# Side-chain swaps in a minibinder against an adhesin head domain

The target is a putative auto-transporter adhesin head GIN domain-containing protein from Vibrionaceae.

Target sequence: MKEGFIFEFVNGSINTLTFNGKQNAYITELDAKYFHLAINGFGQSLLSGHVEHFIVSLNGAAQVEASSLESQSGKINVSGSGLVKINVVSELDAKVNGSGRIEYLAKPNSLETHVNDSGSISLSQ

Starting binder: PRYEILIDNDDGTVILRPDPDAPPDPRAPRERVFEPGEVPGLRPGVPADVVVRGDGRVTIRPA

Computed backbone of the complex, before any changes:
């Protein structure tokens, strides 16, 4: 049995989660208007649920699997060689600086992309 | 109130603070820093598993 440390919030919510270093994150059953995941480093993050606005700031080589997180709008920035997989319904603003990748599960109603180097932003499959 | 949690696996620090992306909220808690050793599941240089549930529960433990 692994020991753990637990934070529980009363009358509030975690809407920004920032990681430095290497960690695995399991972010489940989100039901929020806003969620910002910031990763400076490595590791894997799995997200599921529903949000209105999903923001990802990935600096490094981490992997973000958020295909099970249904987002209405997304602003996704990848700097480095990381990978972000997302499911954004309405508006997606995606930017890659470096050799990383952003894959979207299905074409959103509005898509803005910017790739500054050898990376890619593409429909999954 | 909206909160940010910063988890630093390199030095073993956790910071809980008002969400910098949110408008200022006088009801938001002040910043709280958990120093290395205060979060038993988080040790410098050791990968961690972090579980975040939508109901606001966050669990930190060694990978």
């Amino acid at each position: 049995m692994k020991e753990g440390f637990i934070f529980e919030f009363v009358n509030g919510s975690i809407n920004t989660l920032t990681f430095n270093g290497k960690q695995n994150a399991y972010i489940t059953e989100l039901d929020a208007k806003y969620f910002h995941l910031a990763i400076n480093g490595f590791g894997q993050s799995l997200l599921s649920g529903h949000v209105e606005h999903f923001i990802v700031s990935l600096n490094g080589a981490a992997q973000v699997e958020a295909s099970s997180l249904e987002s209405q709008s997304g602003k996704i920035n990848v700097s480095g060689s990381g990978l972000v997989k997302i499911n954004v319904v309405s508006e997606l603003d995606a930017k890659v600086n470096g050799s990383g990748r952003i894959e979207y599960l299905a074409k959103p109603n509005s898509l803005e992309t910017h790739v500054n180097d050898s990376g890619s932003i593409s429909l999954s499959q | 109130p909206r909160y940010e949690i910063l988890i630093d696996n390199d030095d073993g620090t956790v910071i809980l603070r008002p969400d910098p992306d949110a408008p200022p909220d006088p009801r938001a808690p002040r910043e709280r820093v958990f120093e290395p050793g205060e979060v038993p599941g988080l040790r410098p240089g050791v990968p961690a598993d972090v579980v975040v549930r939508g109901d606001g529960r966050v669990t930190i433990r060694p990978a």

Every structure and outcome here is a computed prediction, and nothing has been measured.

1. The first candidate makes three swaps in the starting binder: Pro1His, Pro40Ile and Gly56Tyr. Pro1 forms a backbone hydrogen bond with target Ser13, loop residue Pro40 rests on target Phe5, and Gly56 grazes target Phe7, Glu8 and Phe9. The candidate ranks far lower. The binder docks differently, with Tyr56 now beside target Lys2, Lys22 and Asn24. A bulky ring may not fit where glycine sat, though the other swaps could share the blame.

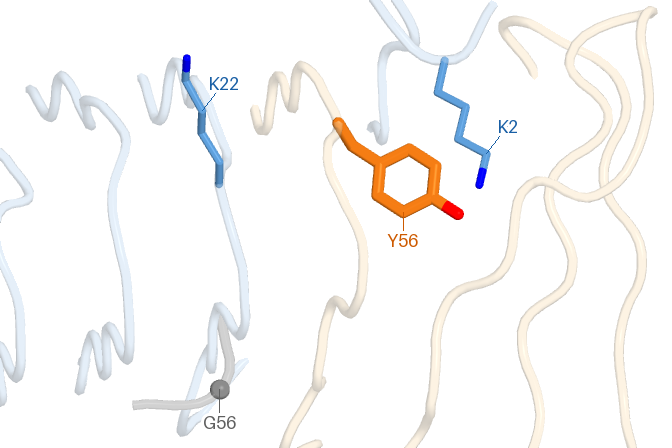
Gly56Tyr near target Lys2 and Lys22, with the designs superimposed, the old side chain gray, the new one orange and target residues blue. Here and below, any dashes link polar atoms that lie close in one sampled model; only those that persist from model to model count as bonds in the text.

2. Ile7Pro changes a residue in the binder's first strand that touches target Phe19 and makes backbone hydrogen bonds with target Thr18 and Asn20. The modelled interface deteriorates sharply, and no reliable placement of the binder emerges. Proline lacks a backbone amide hydrogen, so it probably breaks the pairing between binder and target strands.

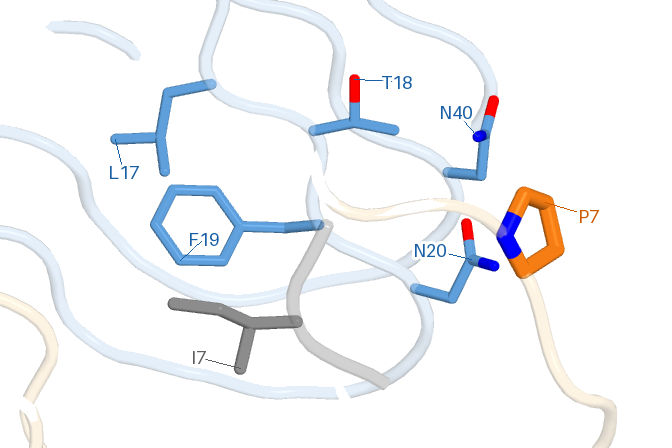
Ile7Pro superimposed on the earlier design, near target Leu17, Thr18, Phe19 and Asn20.

3. Ile5Leu sits in the same strand, where the isoleucine meets target Ile14 and Leu17 and pairs through its backbone with target Thr16 and Thr18. This candidate comes out ahead in the prediction and becomes the running best. Leucine keeps the same partners, while binder Asp19 gains a hydrogen bond to target Tyr34. Moving the branch further from the backbone may suit this hydrophobic patch, though the contacts alone don't show why.

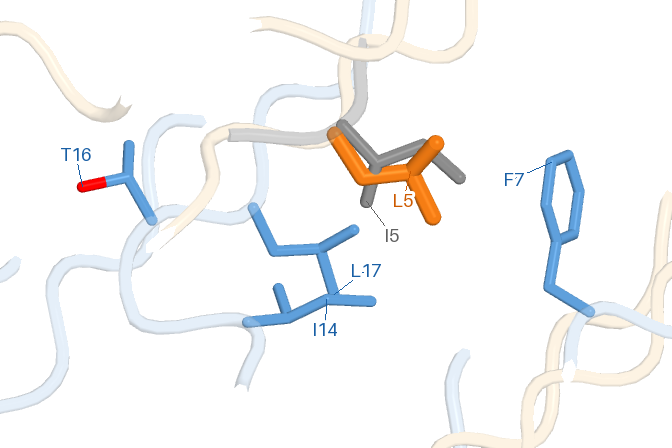
Ile5Leu among target Phe7, Ile14, Thr16 and Leu17.

4. Next come Leu16Ile, Asp19Asn and Pro62Trp. Leu16, in the second strand, touches target Phe9, loop residue Asp19 hydrogen-bonds to target Thr16 and Tyr34, and Pro62 is at the fringe. The result is a poorer predicted binder. Ile16 adds target Phe7 and Trp62 stays peripheral, but Asn19 gives up both old partners for target Asn15. A carboxylate suits those hydroxyl groups well, so its loss is a plausible cause.

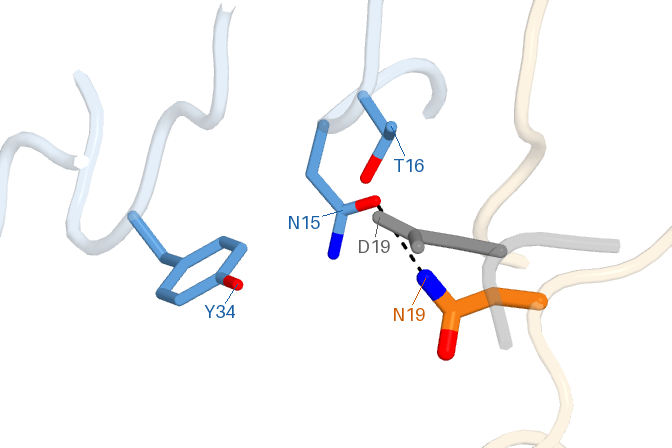
Asp19Asn with target Asn15, Thr16 and Tyr34.

5. Ile60Leu alters the fifth strand, where Ile60 lies against target Phe7 and pairs with the backbone of target Phe5. It ranks lower. Leucine preserves both interactions, although binder Asp8 loses its hydrogen bond to target Asn20. The local contacts offer no explanation, but a beta-branched side chain, which forks next to the backbone, may support this strand better.

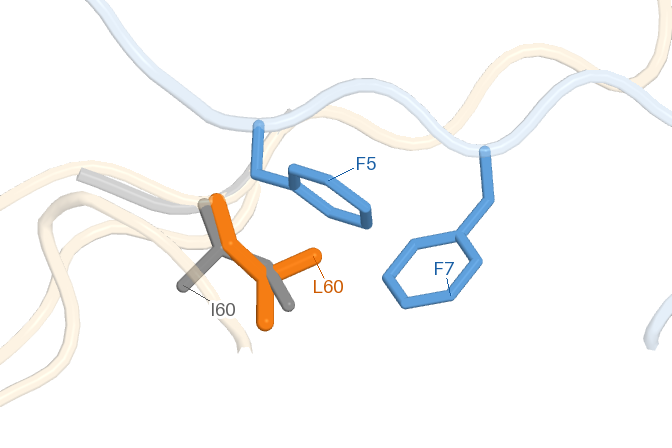
Ile60Leu beside target Phe5 and Phe7.

6. This candidate combines Tyr3His, Arg53Thr and Arg61Lys. Tyr3 touches target Phe9 and Gly12 from the first strand, Arg53 skims target Thr28, and Arg61 lies against the like-charged target Lys2. The prediction is essentially unchanged, so the running best stays. His3 keeps the backbone pairing and the contact with target Phe9, and Lys61 draws away from target Lys2. None of the original side chains appears essential.

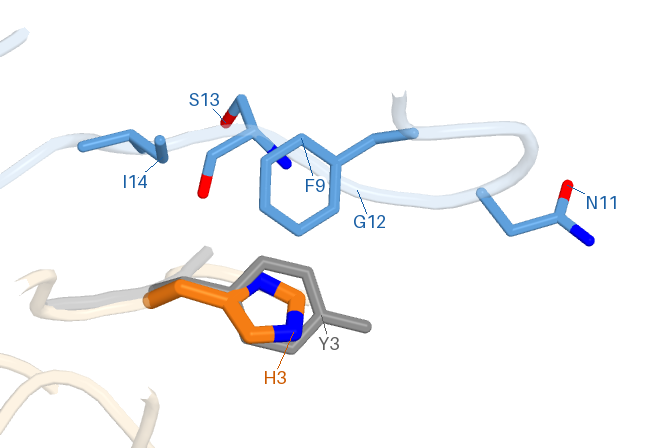
Tyr3His with target Phe9, Asn11, Gly12, Ser13 and Ile14.

7. Arg2Gln, Ile7Val and Ala48Pro arrive together. Arg2 leans on target Asn15 and Tyr34, Ile7 meets target Phe19, and Ala48, in the fourth strand, forms a backbone hydrogen bond with target Asn24. The modelled interface improves, and all three swaps join the running best. Gln2 and Val7 keep their predecessors' partners, and Pro48 adds contact with target Gln23. Proline likely fits here because the pairing needs only its carbonyl, but the credit cannot be assigned to one swap.

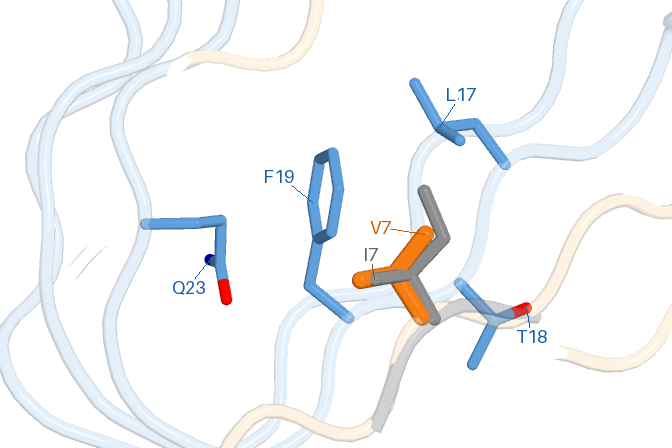
Ile7Val near target Leu17, Thr18, Phe19 and Gln23.

8. The swaps here are Gln2Lys, Asp19Glu and Asp49Ser. Gln2 contacts target Asn15 and Tyr34, Asp19 bonds to target Thr16 and Tyr34, and Asp49, in the fourth strand, bonds to target Asn24 while lying against target Tyr26. The candidate comes out far behind in the prediction. Glu19 retains its hydrogen bonds, but Lys2 leaves target Tyr34, Ser49 hardly reaches either partner, and binder Glu4 loses its bond to target Thr18. These polar losses may add up.

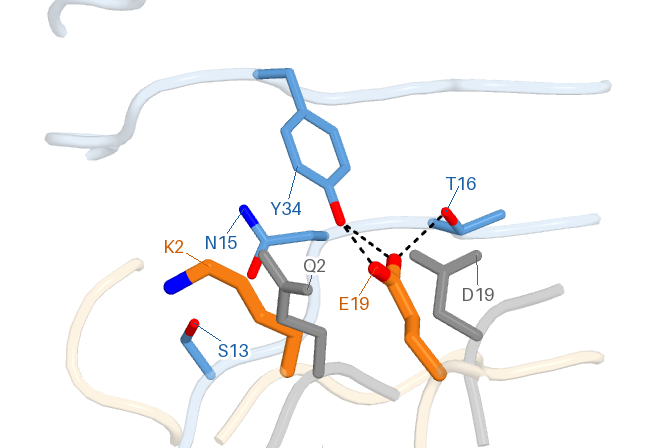
Asp19Glu and Gln2Lys with target Ser13, Asn15, Thr16 and Tyr34.

9. Gln2Asn shortens the side chain that touches target Asn15 and Tyr34. It ranks about level with the running best and is not kept. Asn2 no longer reaches the tyrosine but hydrogen-bonds to target Asn15, apparently an even trade.

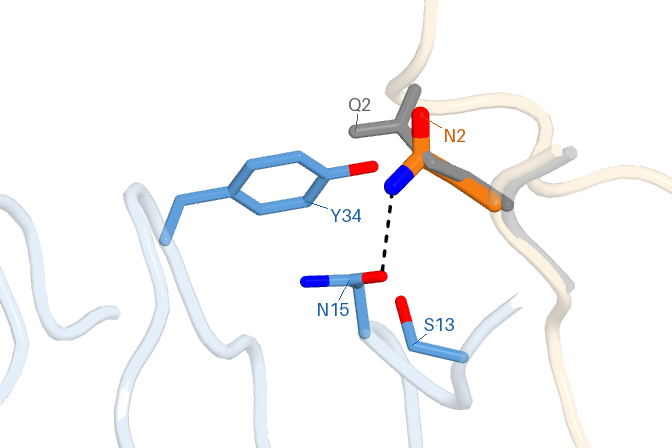
Gln2Asn beside target Ser13, Asn15 and Tyr34.

10. Leu16Ile now comes with Val50Pro and Arg53Lys. Leu16 meets target Phe9 and Arg53 is marginal, while Val50, in the fourth strand, touches target Phe19 and pairs with the backbone of target Asn24 and Tyr26. This is a much poorer predicted binder. The binder shifts, Ile16 moves to target Ile14, and neither Pro50 nor Lys53 holds a lasting contact. Proline is the likeliest cause, since it removes an amide hydrogen used for strand pairing.

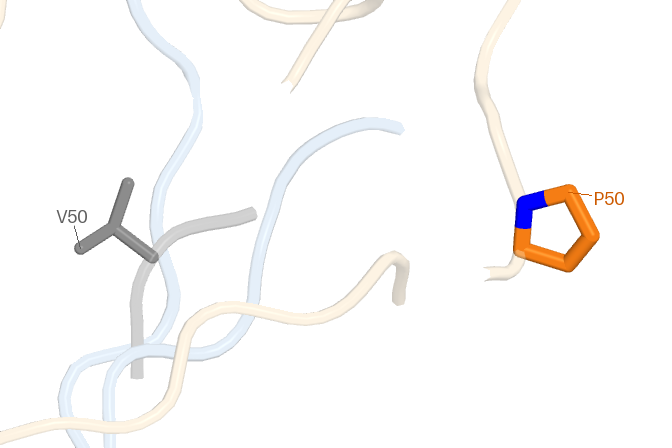
Val50Pro with the designs superimposed and no target residues drawn.

11. Pro1His, Glu4Ile and Val7Met all fall along the binder's opening stretch. Pro1 contacts target Asn11 and Ser13, Glu4 lies on target Thr16 and hydrogen-bonds to target Thr18, and Val7 meets target Phe19. The modelled interface deteriorates. His1 adds a backbone bond to target Asn11 and Met7 keeps valine's partners, but Ile4 cannot bond to the threonine hydroxyl. That loss, along with weaker pairing at binder Tyr3, may contribute.

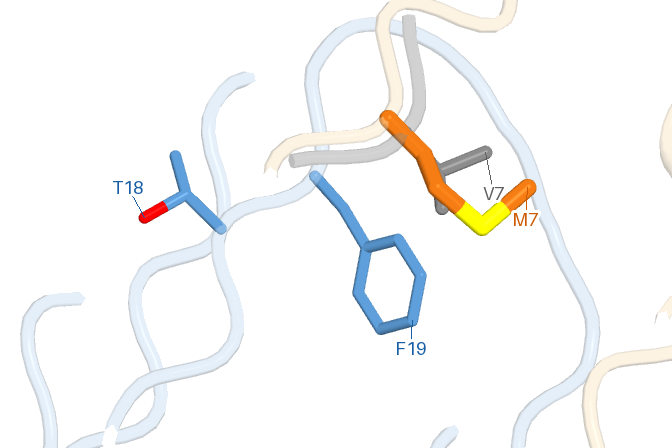
Val7Met next to target Thr18 and Phe19.

12. Another candidate brings Gln2Leu, Ala22Ser and Pro47Phe. Gln2 touches target Asn15 and Tyr34, and in the loops Ala22 brushes target Tyr34 while Pro47 rests on target Lys22. It ranks far lower. Phe47 spreads across target Lys22, Gln23, Asn24 and Gly43, yet Leu2 and Ser22 lose the tyrosine, and binder Asp19 lets go of target Thr16 and Tyr34. Extra contact at one end seems not to compensate for a disturbed polar network at the other.

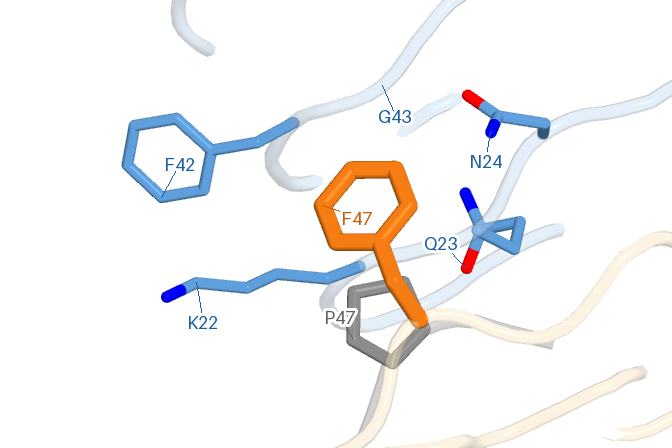
Pro47Phe with target Lys22, Gln23, Asn24, Phe42 and Gly43.

13. Gln2Arg restores the starting residue at the position facing target Asn15 and Tyr34. The prediction holds steady, and glutamine stays. Arginine touches the same partners, which suggests that candidate 7 owed its gain to Val7, Pro48 or both.

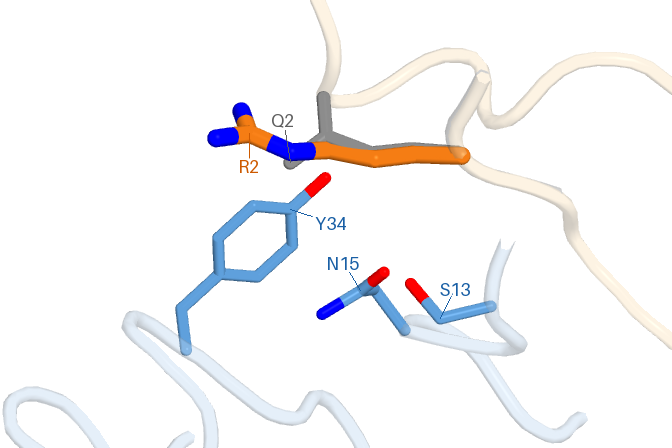
Gln2Arg beside target Ser13, Asn15 and Tyr34.

14. Asp8Asn, Pro47Glu and Arg57Met each change a charge. Asp8 hydrogen-bonds to target Asn20, Pro47 touches target Lys22, and Arg57, in the fifth strand, forms a salt bridge with target Glu8. The candidate comes out behind in the prediction. Glu47 gains a salt bridge to target Lys22, but Asn8 loses its hydrogen bond and Met57 is left nearly out of contact. Those losses, or a looser loop without proline, may outweigh the new charge pair.

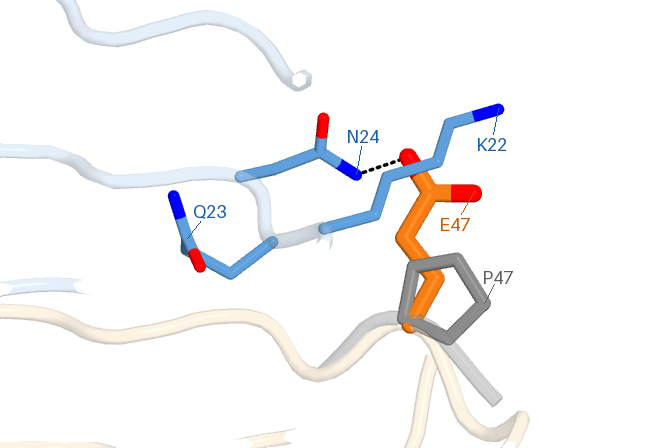
Pro47Glu with target Lys22, Gln23 and Asn24.

15. Glu4Tyr, Val7Thr and Asn9Asp revisit the first strand and the loop after it. Glu4 bonds to target Thr18, Val7 meets target Phe19 while pairing with target Thr18 and Asn20, and Asn9 bonds to the backbone of target Asn20 and Lys22. The modelled interface deteriorates badly. Tyr4 turns up against target Phe9, Thr7 loses its pairing, and Asp9 disengages. The strand seems to slip out of register, perhaps because an aromatic has replaced a polar residue and a hydroxyl has entered a hydrophobic site.

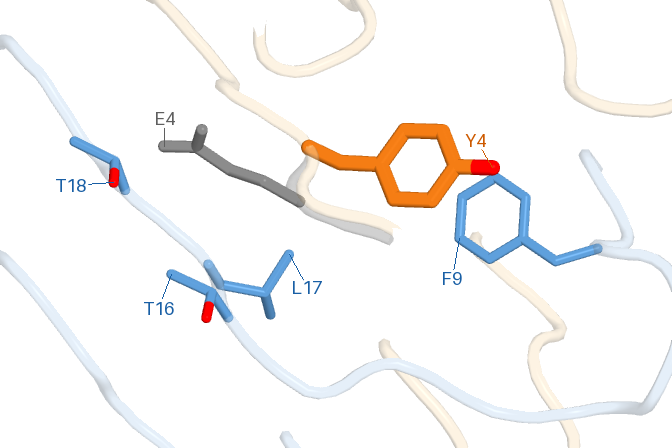
Glu4Tyr with target Phe9, Thr16, Leu17 and Thr18.

16. This set is Tyr3Gln, Asn9Ala and Leu16Ile. Tyr3 and Leu16 both touch target Phe9, and Asn9 bonds to the backbone of target Asn20 and Lys22. It is a better predicted binder and takes over as the running best. Gln3 keeps the old contacts, Ala9 keeps only the bond to target Asn20, and Ile16 reaches both target Phe7 and Phe9. Binder Val58 and Ile60 also gain contact with those rings, so tighter packing may be the reason. Ile16 cannot take sole credit, having also appeared in candidates 4 and 10.

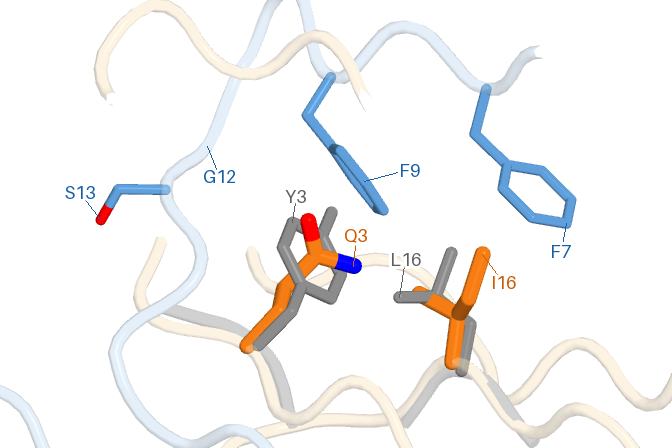
Tyr3Gln and Leu16Ile with target Phe7, Phe9, Gly12 and Ser13.

17. Pro1Met, Gln3Tyr and Ile60Leu follow. Pro1 pairs with target Ser13, Gln3 touches target Phe9, and Ile60 lies on target Phe7. The candidate ranks lower. Met1 adds a backbone bond to target Asn11 and Tyr3 adds contact with target Ser13, but binder Val14 loses target Phe7. Leu60 keeps its partners, yet it was unfavorable alone in candidate 5 and may be again.

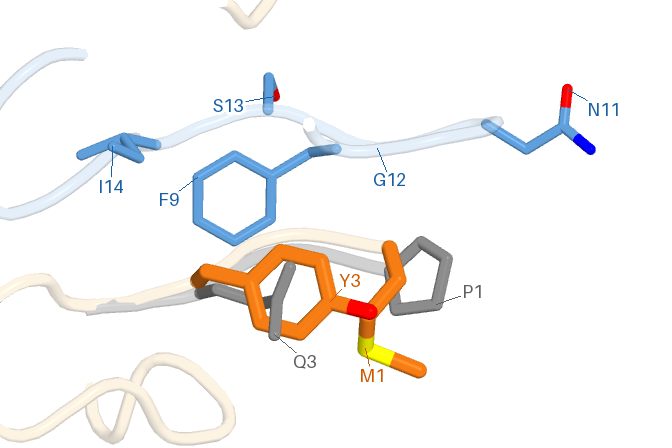
Gln3Tyr and Pro1Met with target Phe9, Asn11, Gly12, Ser13 and Ile14.

18. Ile60Val trims the side chain that lies on target Phe7 and whose backbone pairs with target Phe5. The ranking scarcely moves, so isoleucine remains. Valine keeps both interactions. Since it is tolerated and leucine is not, beta-branching probably matters more than size here.

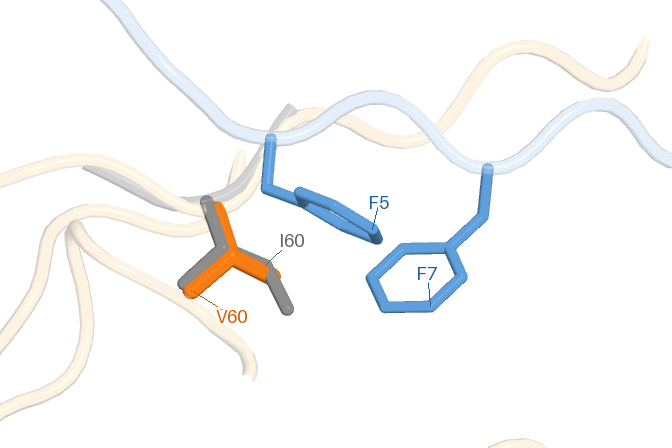
Ile60Val beside target Phe5 and Phe7.

19. Val50Ile, Arg57Gln and Val58Ile adjust the fourth and fifth strands. Val50 meets target Phe19, Arg57 forms a salt bridge with target Glu8, and Val58 touches target Phe7 and Phe9. The prediction comes out about even, and the running best stands. Ile50 adds target Gln23 and Ala25, Gln57 hydrogen-bonds to target Glu8, and the Ile58 side chain trades target Phe7 for Ile14. Backbone pairing survives, which may explain the tolerance.

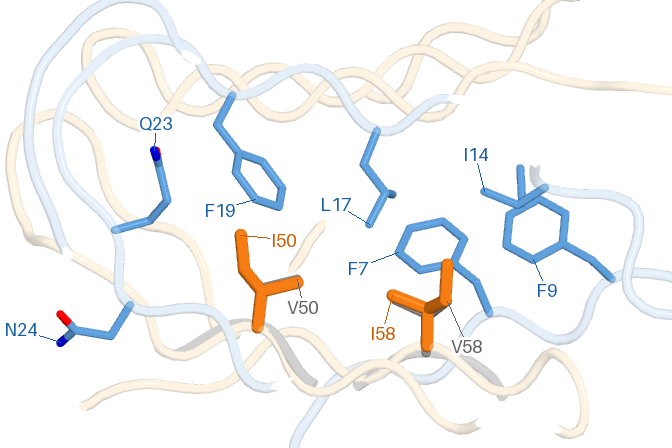
Val50Ile and Val58Ile with target Phe7, Phe9, Ile14, Leu17, Phe19, Gln23 and Asn24.

The best design overall is candidate 16, which carries Arg2Gln, Tyr3Gln, Ile5Leu, Ile7Val, Asn9Ala, Leu16Ile and Ala48Pro. It ranks far higher than the starting binder, and its interface is predicted with confidence.

Final binder: PQQELLVDADDGTVIIRPDPDAPPDPRAPRERVFEPGEVPGLRPGVPPDVVVRGDGRVTIRPA

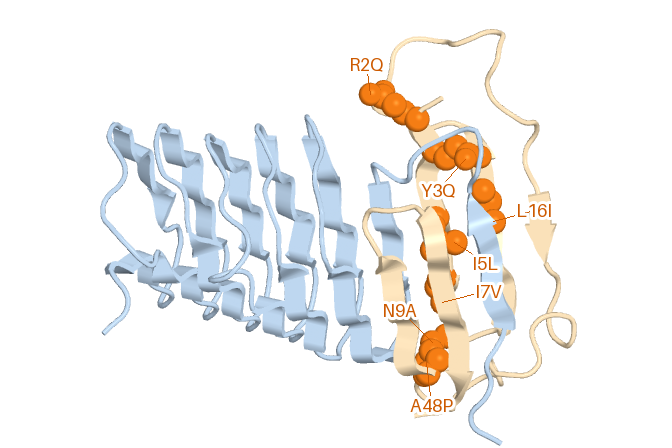
The final complex, with the target pale blue, the binder pale orange and side chains that differ from the start as orange spheres.

Above all, the predictions favor a binder that pairs with this target's strand edges. Binder residues 1 to 9 run along target Ser13 to Asn20, residues 48 to 54 along target Asn24 to Thr28, and residues 56 to 60 along target Phe5 to Phe9. Proline is best avoided where the amide takes part, as at binder positions 7 and 50, though it fits at 48.

Between these strands, the predictions favor modest aliphatic side chains against target Phe5, Phe7, Phe9, Ile14, Leu17 and Phe19. On the binder, that means leucine at 5, valine at 7, and valine or isoleucine at 60, with either apparently acceptable at 50 and 58. Val14, Ile16 and Phe34 complete the cover over the target's aromatic rings.

Around that core, the better-ranked designs keep polar partners: binder Glu4 for target Thr18, Asp8 for target Asn20, Asp19 for target Thr16 and Tyr34, Asp49 for target Asn24, and arginine or glutamine at 57 for target Glu8. Binder position 2 accepts several polar residues. Removing the polar partners, or putting an aromatic at binder position 4, 47 or 56, accompanies poorer predicted binding, although that evidence comes only from combined swaps.